Side-chain substitutions in a minibinder for a Deinococcales translational repressor

The target is the cytotoxic translational repressor of a toxin-antitoxin stability system from Deinococcales.

Target sequence: MSAVRLDLNVPTFQRDLFALEKAERHAVLNTLARLHRLDWETLYRAPGLNWEKVHAQAGPGGETLYTLRVSQKSRLLCTRTGDTLHCISIHPDHDSAYGR

Starting binder sequence: MSEAERLRRRARELLEELLEAARRAGDAQAFATLFAARAAFAYAYNGYPREAEKMLEIGVDDFPDLKEKHGELYEVVKRYIEVKLRQ

Co-folded model of the target and the binder:
């Protein structure tokens, strides 16, 4: 069983989290609490998380980047090393970010 | 061992124990409460103690149980931030 471990120490992730409105911050934190309880097989298959590879670019060292839906409004940019999910930054969901 | 190092070790010990307990219990509210303290602690450790202070204030406002149920953790993290502010 490969349990998900969270790396929440990336400064851009922390900055983004605390810049969110309170309700959105709570939604993101609740999703992270859920991730903390999963194994990787369950994370890949979870209906609401939408684990997706970022095809537009690799990371600077060639690492594969992914997104997870962490709320109705926000996606988490992340990557996996071993059993650790590195939480890099929080972005508006593409549809919700378009300013109409 | 410096006061900052003692506080850092104690904060890490408490966070590891309490977050694991919240995970085993399936207590999402407790996890979110404790993570707010973890984020503030991490910011102070990474050299941003002023921002960490604001994060801890936001964390307590969002999750009053941080002070009410996890008083030792709250005080250790708060004191660590205070020490880092003076460095």
């Amino acid at each position: 069983m490969s349990a998900v471990r969270l790396d929440l120490n990336v400064p851009t992730f922390q900055r983004d989290l605390f810049a969110l409105e309170k309700a959105e911050r709570h939604a993101v934190l609740n999703t992270l609490a859920r991730l903390h309880r999963l194994d990787w097989e369950t994370l890949y298959r979870a209906p609401g998380l939408n684990w997706e590879k970022v095809h537009a670019q690799a990371g600077p060292g060639g690492e594969t980047l992914y997104t997870l839906r962490v709320s109705q409004k926000s996606r988490l940019l992340c990557t996996r090393t071993g059993d650790t999910l590195h939480c890099i930054s929080i972005h508006p969901d593409h549809d919700s970010a378009y300013g109409r | 061992m410096s006061e900052a190092e003692r506080l850092r070790r104690r904060a890490r010990e408490l966070l590891e124990e309490l977050l694991e307990a919240a995970r085993r219990a399936g207590d999402a509210q407790a996890f979110a409460t404790l993570f707010a303290a973890r984020a503030a602690f991490a910011y102070a450790y990474n050299g941003y103690p002023r921002e960490a202070e604001k994060m801890l204030e936001i964390g307590v406002d969002d999750f009053p149980d941080l002070k009410e149920k996890h008083g030792e953790l709250y005080e250790v993290v708060k004191r660590y931030i205070e020490v880092k502010l003076r460095q």

Every structure here, and every gain, loss or tie, is computed rather than measured.

Problem: The starting binder is our working design. Asp62Arg replaces its helix 3 aspartate, which lies against the target's Lys22 and His26 and forms a salt bridge with Arg25. Is this variant predicted to be a better binder?

Solution: No, a poorer one, and it is set aside. Its position on the target is uncertain, but a positive charge facing the target's lysine and arginine would probably turn attraction into repulsion.

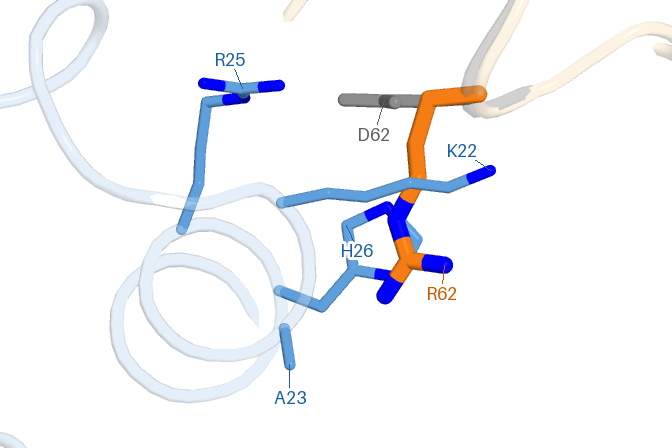
Asp62Arg overlaid on the working design's pose, with the old side chain gray, the new one orange, and target Lys22, Ala23, Arg25 and His26 blue. Here and below, any dashes link polar atoms that lie close in one sampled model; the discussion ignores those that don't recur across predictions.

Problem: Phe31Tyr adds a hydroxyl to a ring in binder helix 2 that rests on the target's Leu32, Ala33 and His36. Is the target expected to be held more firmly?

Solution: No, less firmly, so phenylalanine stays. No reliable arrangement emerges for the complex. Perhaps a hydroxyl at the tip of this rigid ring lacks room or a hydrogen-bond partner.

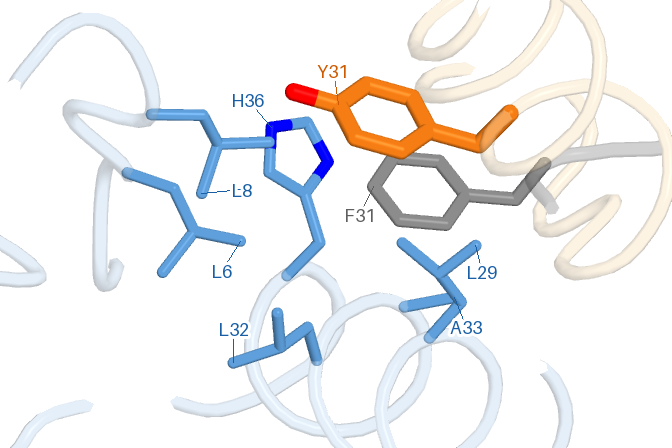
Phe31Tyr with target Leu6, Leu8, Leu29, Leu32, Ala33 and His36.

Problem: Asp62Ile puts a branched hydrocarbon in place of the binder aspartate that meets the target's Lys22, Arg25 and His26. Tighter or looser predicted binding?

Solution: Looser, and aspartate is retained. The new contacts are unresolved, but isoleucine cannot form a salt bridge, which suggests that merely avoiding a positive charge here is not enough.

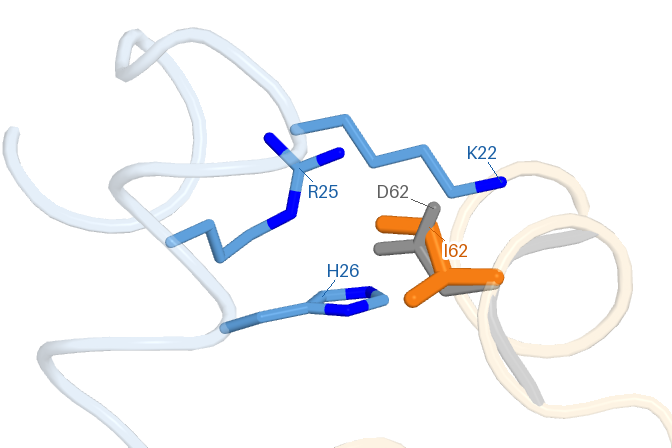
Asp62Ile overlaid on the working design's pose, near target Lys22, Arg25 and His26.

Problem: Ala28Thr enlarges a residue in binder helix 2 that only grazes the target's Asn30 and Ala33. Is it a help, a hindrance or neither for modelled binding?

Solution: Neither, really, and the working design stands. Threonine settles against target Ala33, but this small contact at the edge of the interface apparently adds little.

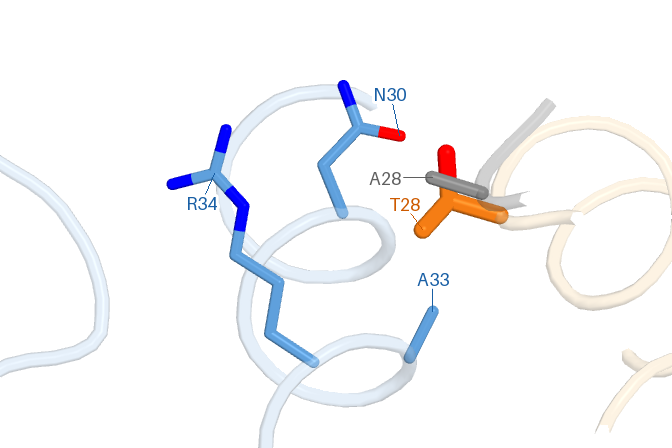
Ala28Thr beside target Asn30, Ala33 and Arg34.

Problem: Met55Tyr brings an aromatic ring to binder helix 3, where methionine touches the target's Gln14 and Phe18. Does this make a better binder in the predictions?

Solution: No, the two are on par, and methionine remains. The variant cannot be placed with confidence, so its contacts cannot explain why tyrosine is tolerated.

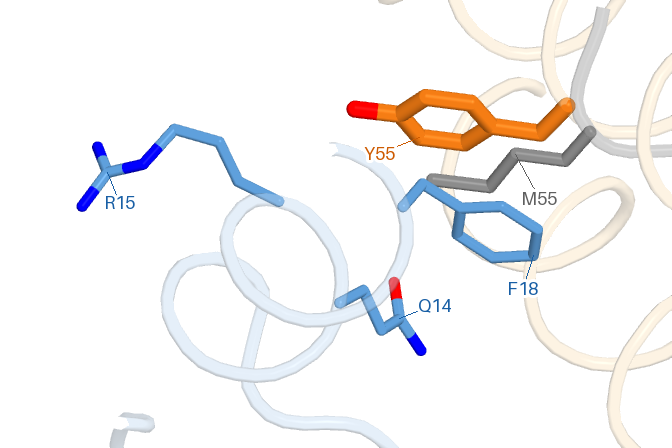
Met55Tyr with target Gln14, Arg15 and Phe18.

Problem: Ala32Gln and Ala42Asn come together in binder helix 2. The first alanine sits against target Leu29, and the second brushes target Asn9 and Gln14. Should we expect the target to be bound more firmly?

Solution: Yes, more firmly, and this becomes the working design. Binder Gln32 keeps the leucine contact and hydrogen-bonds to target Asn30, while binder Asn42 still only brushes its neighbours. Amides can reach polar partners that alanine cannot, which may account for the gain, but neither substitution can be credited alone.

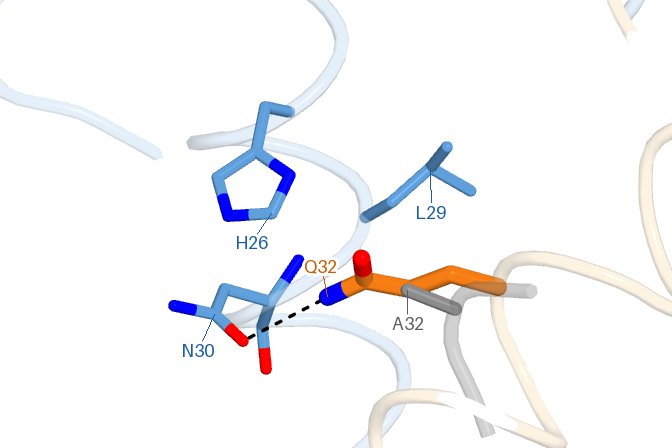
Ala32Gln near target His26, Leu29 and Asn30.

Problem: Met55Leu exchanges one hydrophobic residue for another in binder helix 3, where methionine now leans on target Phe18. Is computed binding tighter or looser?

Solution: Much looser, and the variant is dropped. There is no trustworthy pose to inspect. Hydrophobicity alone seems insufficient, and leucine's short, forked shape may fit poorly where methionine can bend.

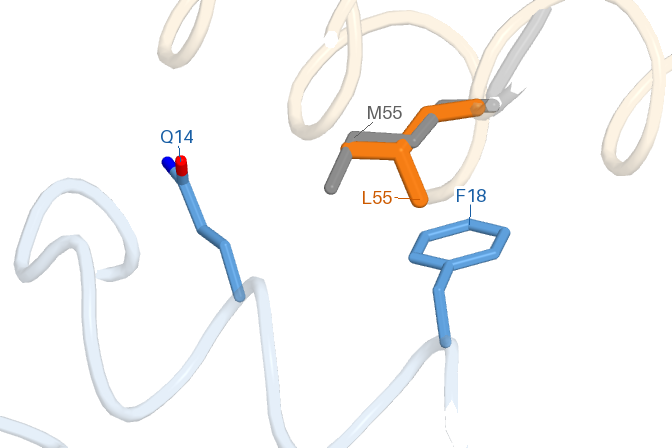
Met55Leu beside target Gln14 and Phe18.

Problem: Gly59Ala adds a methyl group in binder helix 3, at a position with no persistent target contact. What is your verdict for predicted binding: help, hindrance or neither?

Solution: A large help, and it joins the working design. The alanine itself only skims target Phe18. Elsewhere, binder Phe31 gains target Arg37 and loses Leu8, binder Phe35 gains target Leu6, and binder Arg23 leaves target His36. Binder Gln32 now rests against target Asn30 without the hydrogen bond. Alanine favors a helix far more than glycine does, so a steadier helix 3 is a plausible cause.

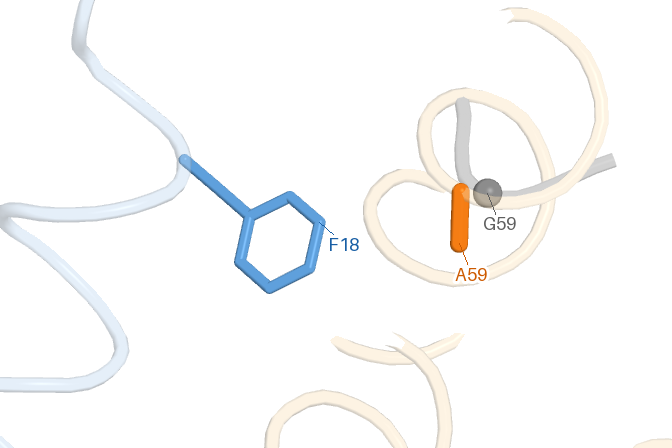
Gly59Ala next to target Phe18.

Problem: Gln32Met removes the amide from a residue in binder helix 2 that lies along the target's Leu29 and Asn30. Is the variant modelled as a better binder?

Solution: No, a poorer one, so glutamine is kept. Methionine touches the same residues, but nearby contacts shift: binder Phe35, for example, trades target Leu6 and Leu32 for Phe13. A polar tip may suit the target's asparagine better, even without a steady hydrogen bond.

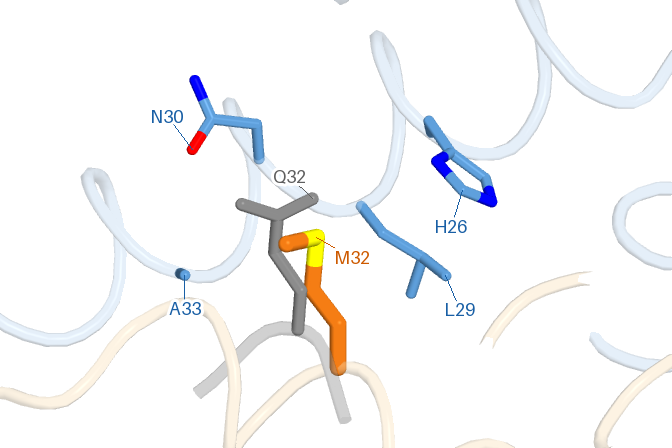
Gln32Met with target His26, Leu29, Asn30 and Ala33.

Problem: Tyr43Phe removes a hydroxyl in binder helix 2. The tyrosine covers the target's Pro11, Gln14 and Arg15 and makes a backbone hydrogen bond to that glutamine. Is the target predicted to be bound more firmly?

Solution: No, far less firmly, and tyrosine stays. The ring keeps its neighbours, but the hydrogen bond disappears, and binder Phe31, Gln32 and Phe35 all lose contacts. A new salt bridge from binder Glu51 to target Arg15 does not compensate. Since the lost bond involves the backbone, the hydroxyl may act indirectly, by helping to seat the helix.

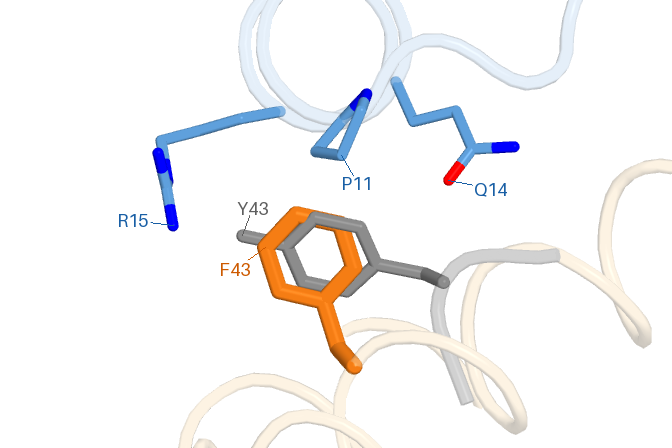
Tyr43Phe against target Pro11, Gln14 and Arg15.

Problem: Met55Trp places a double ring in binder helix 3, where methionine meets target Phe18. Tighter or looser binding in the model?

Solution: Far looser, so the working design is unchanged. The bound arrangement is uncertain. Tyrosine was tolerated in the starting binder, so rings as such are not excluded, but tryptophan may be too broad for this site.

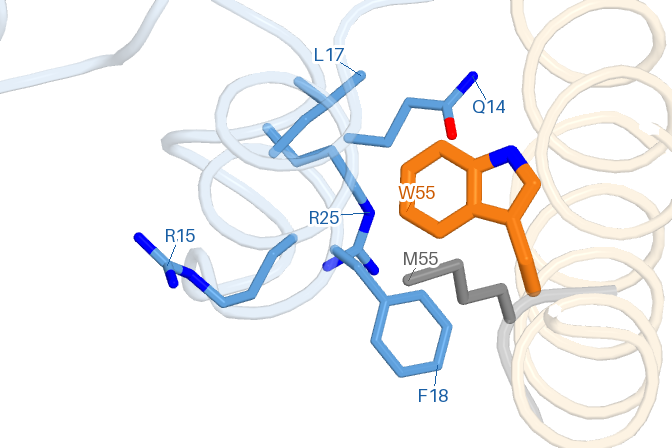
Met55Trp with target Gln14, Arg15, Leu17, Phe18 and Arg25.

Problem: Asp62Asn swaps acid for amide at the binder helix 3 residue that touches target Lys22 and His26 and pairs with Arg25. Does it help predicted binding, hinder it or do neither?

Solution: It hinders greatly and is discarded. Although no dependable pose is available, asparagine is so close to aspartate in shape that the missing negative charge is the likeliest reason.

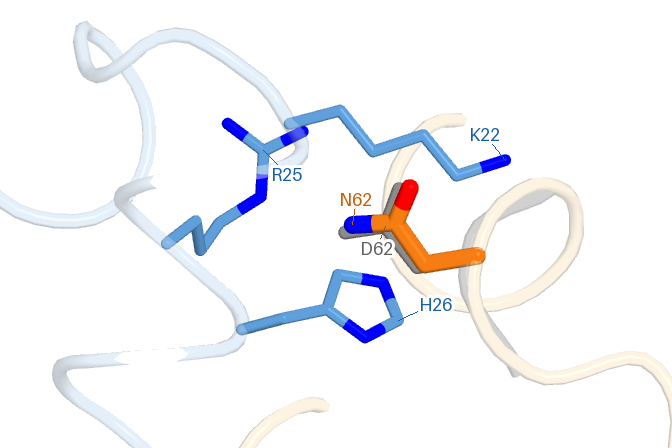
Asp62Asn overlaid on the working design's pose, beside target Lys22, Arg25 and His26.

Problem: Asp61Gly removes a side chain in binder helix 3 that makes only glancing contact with target Lys22. Would you expect a better binder?

Solution: No, the prediction is a much poorer one, and aspartate remains. The glancing contact persists, but binder Phe31, Gln32 and Phe35 lose touch with target Arg37, Asn30 and Leu32, respectively. Glycine may loosen the helix, and losing a negative charge near the target's lysine could add to the cost.

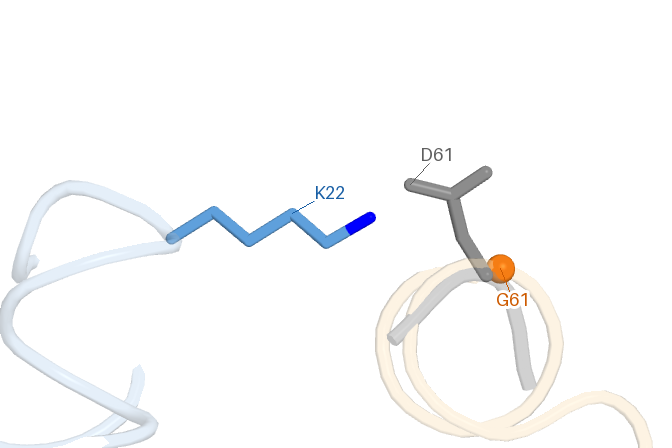
Asp61Gly near target Lys22.

Problem: Ala39Leu enlarges a residue in binder helix 2 that sits against target Phe18. Does the modelled complex hold together more firmly?

Solution: No, much less firmly, so alanine is kept. The variant has no well-defined placement. The helix probably approaches the target too closely here to accommodate leucine.

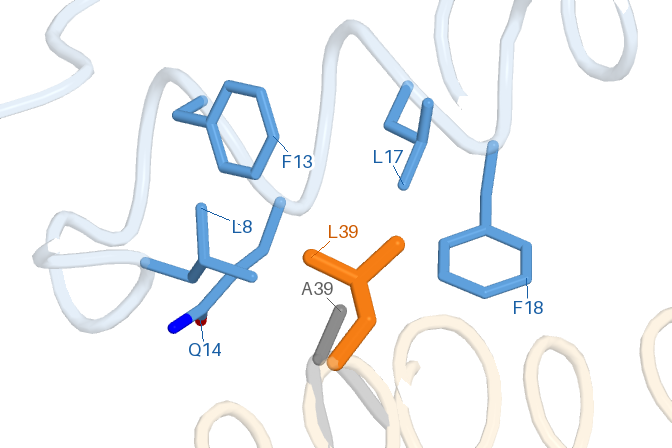
Ala39Leu overlaid on the working design's pose, among target Leu8, Phe13, Gln14, Leu17 and Phe18.

Problem: Arg38Glu reverses a charge in binder helix 2, where arginine scarcely reaches target Leu8. Is binding predicted to be tighter or looser?

Solution: Tighter, and the substitution is carried forward. Glutamate lies against target Leu8, binder Asn42 hydrogen-bonds to that leucine's backbone, and binder Ala40 meets target Phe18. No new salt bridge appears, so the benefit may come from a shorter side chain letting the helix settle more snugly.

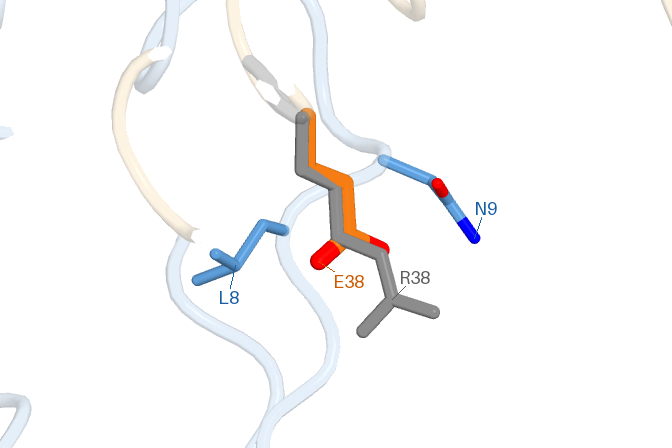
Arg38Glu beside target Leu8 and Asn9.

Problem: Arg23Ala in binder helix 1 is paired with Phe35Trp in helix 2. The arginine touches and hydrogen-bonds to target His36, while the phenylalanine nestles among target Leu6, Leu8, Leu32, Ala33 and His36. Is the pair a help, a hindrance or neither for computed binding?

Solution: A large hindrance, and neither substitution is kept. Alanine gives up the histidine and just grazes target Arg37. Tryptophan keeps the old ring's neighbours, but binder Phe31 loses target Ala33 and Arg37, among other shifts. The lost hydrogen bond, crowding by the larger ring, or both could be responsible.

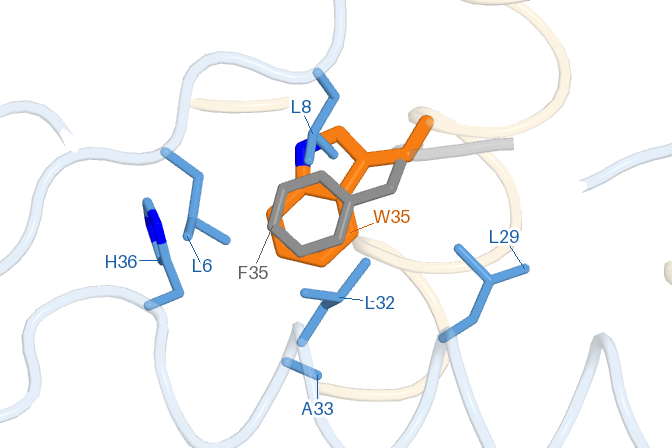
Phe35Trp among target Leu6, Leu8, Leu29, Leu32, Ala33 and His36.

Problem: Asp62Glu lengthens the acid in binder helix 3, which now pairs with target Arg25 and touches His26. Is this predicted to be the better binder?

Solution: No, they are on par, and aspartate stays. Glutamate preserves both contacts, reaches target Lys22 and hydrogen-bonds to target His26, while binder Ala40 loses target Phe18. Set beside the arginine, isoleucine and asparagine variants, this suggests that charge matters more here than length.

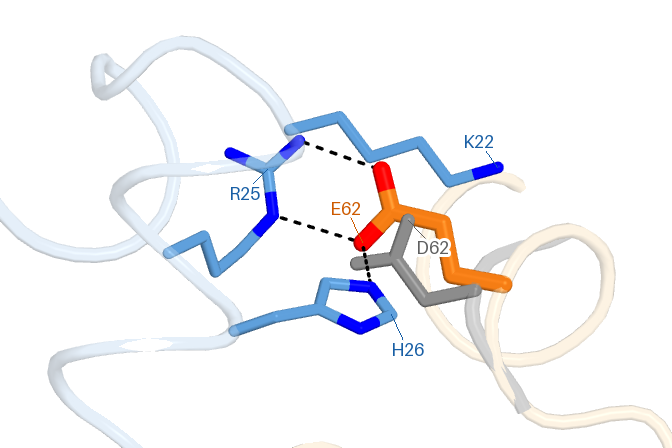
Asp62Glu with target Lys22, Arg25 and His26.

Problem: Tyr43Val and Met55Thr shrink residues in binder helices 2 and 3. The tyrosine spans target Pro11, Gln14 and Arg15, with a backbone hydrogen bond to the glutamine, and the methionine contacts target Phe18. Is a firmer hold on the target expected?

Solution: No, a far weaker one, and both are set aside. Valine retains only a faint contact with target Gln14, threonine still meets target Phe18, and binder Phe31 and Phe35 lose some packing. Losing the ring is a plausible cause, but both new residues also suit helices poorly, and their effects cannot be separated.

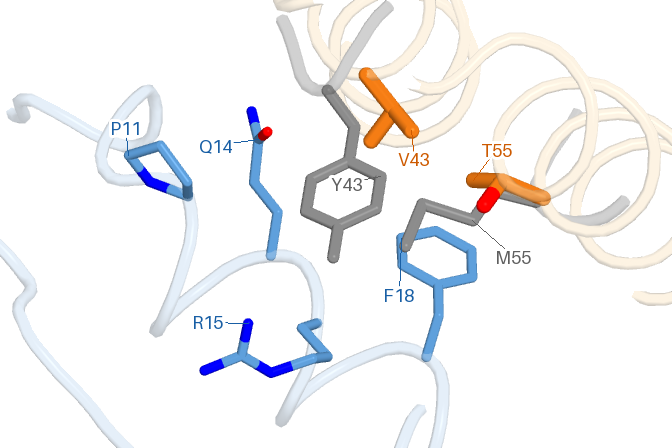
Tyr43Val and Met55Thr with target Pro11, Gln14, Arg15 and Phe18.

Problem: Phe31Gln and Asn46Val alter opposite ends of binder helix 2. The phenylalanine rests on target Ala33, His36 and Arg37. The asparagine touches target Pro11 and hydrogen-bonds to target Gln14 and the backbone of Asn9. Tighter or looser modelled binding?

Solution: Neither, really, so the working design stands. Glutamine hydrogen-bonds to target His36, Arg37 and the backbone of Ala33, while valine keeps only the proline contact. Binder Arg23 also loses its hydrogen bond to target His36, and binder Gln32 regains one to target Asn30. Gains and losses may cancel, though neither substitution is tested alone.

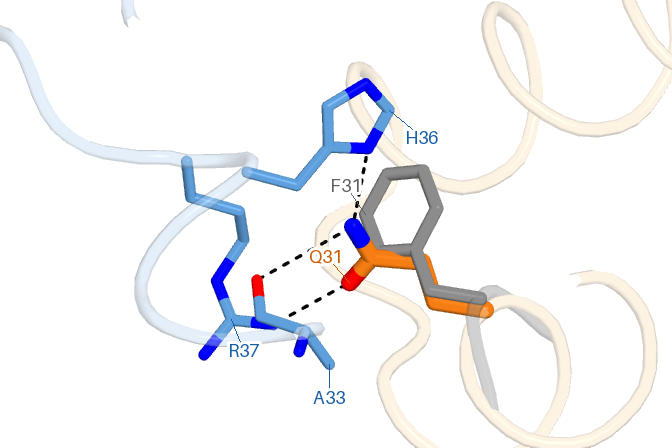
Phe31Gln beside target Ala33, His36 and Arg37.

The best design overall carries Ala32Gln, Arg38Glu, Ala42Asn and Gly59Ala. It is predicted to bind far better than the starting binder, and its interface is modelled with confidence.

Final binder sequence: MSEAERLRRRARELLEELLEAARRAGDAQAFQTLFAAEAAFNYAYNGYPREAEKMLEIAVDDFPDLKEKHGELYEVVKRYIEVKLRQ

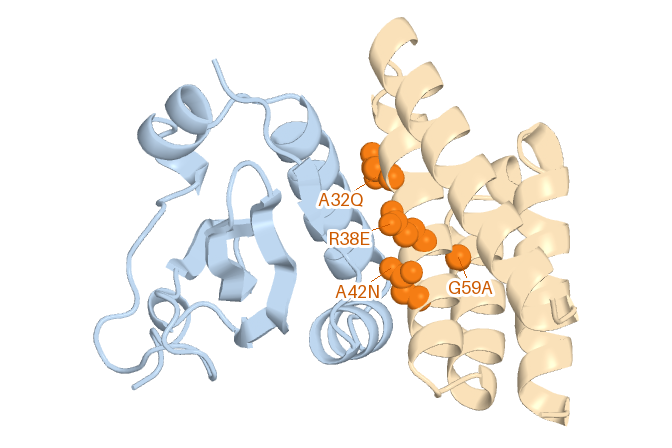
The whole final complex, with the target pale blue, the binder pale orange and the side chains that differ from the start as orange spheres.

The predictions favor a binder whose helix 2 carries most of the interface. Binder Phe35 covers the target's Leu6, Leu8 and Leu32, and binder Phe31 lies against target Ala33, His36 and Arg37. Binder position 31 fares worse with tyrosine but accepts glutamine, at least alongside Asn46Val. Position 43 calls for tyrosine, hydroxyl included, over target Pro11, Gln14 and Arg15. Around these rings, the favored binder has polar side chains: glutamine rather than methionine at 32, glutamate rather than arginine at 38, and asparagines at 42 and 46 that bond to the backbone of a target loop. From helix 1, binder Arg23 reaches target His36.

On binder helix 3, the predictions favor an acid at 62, either aspartate or glutamate, to pair with target Arg25. Target Phe18 is met by binder Ile58 and Met55, with tyrosine the only replacement for that methionine to hold level. The things to avoid in the binder are a neutral or positive residue at 62, leucine or tryptophan at 55, a residue as bulky as leucine at 39, and glycine at 59 or 61, where positions that hardly meet the target still have large effects on predicted binding.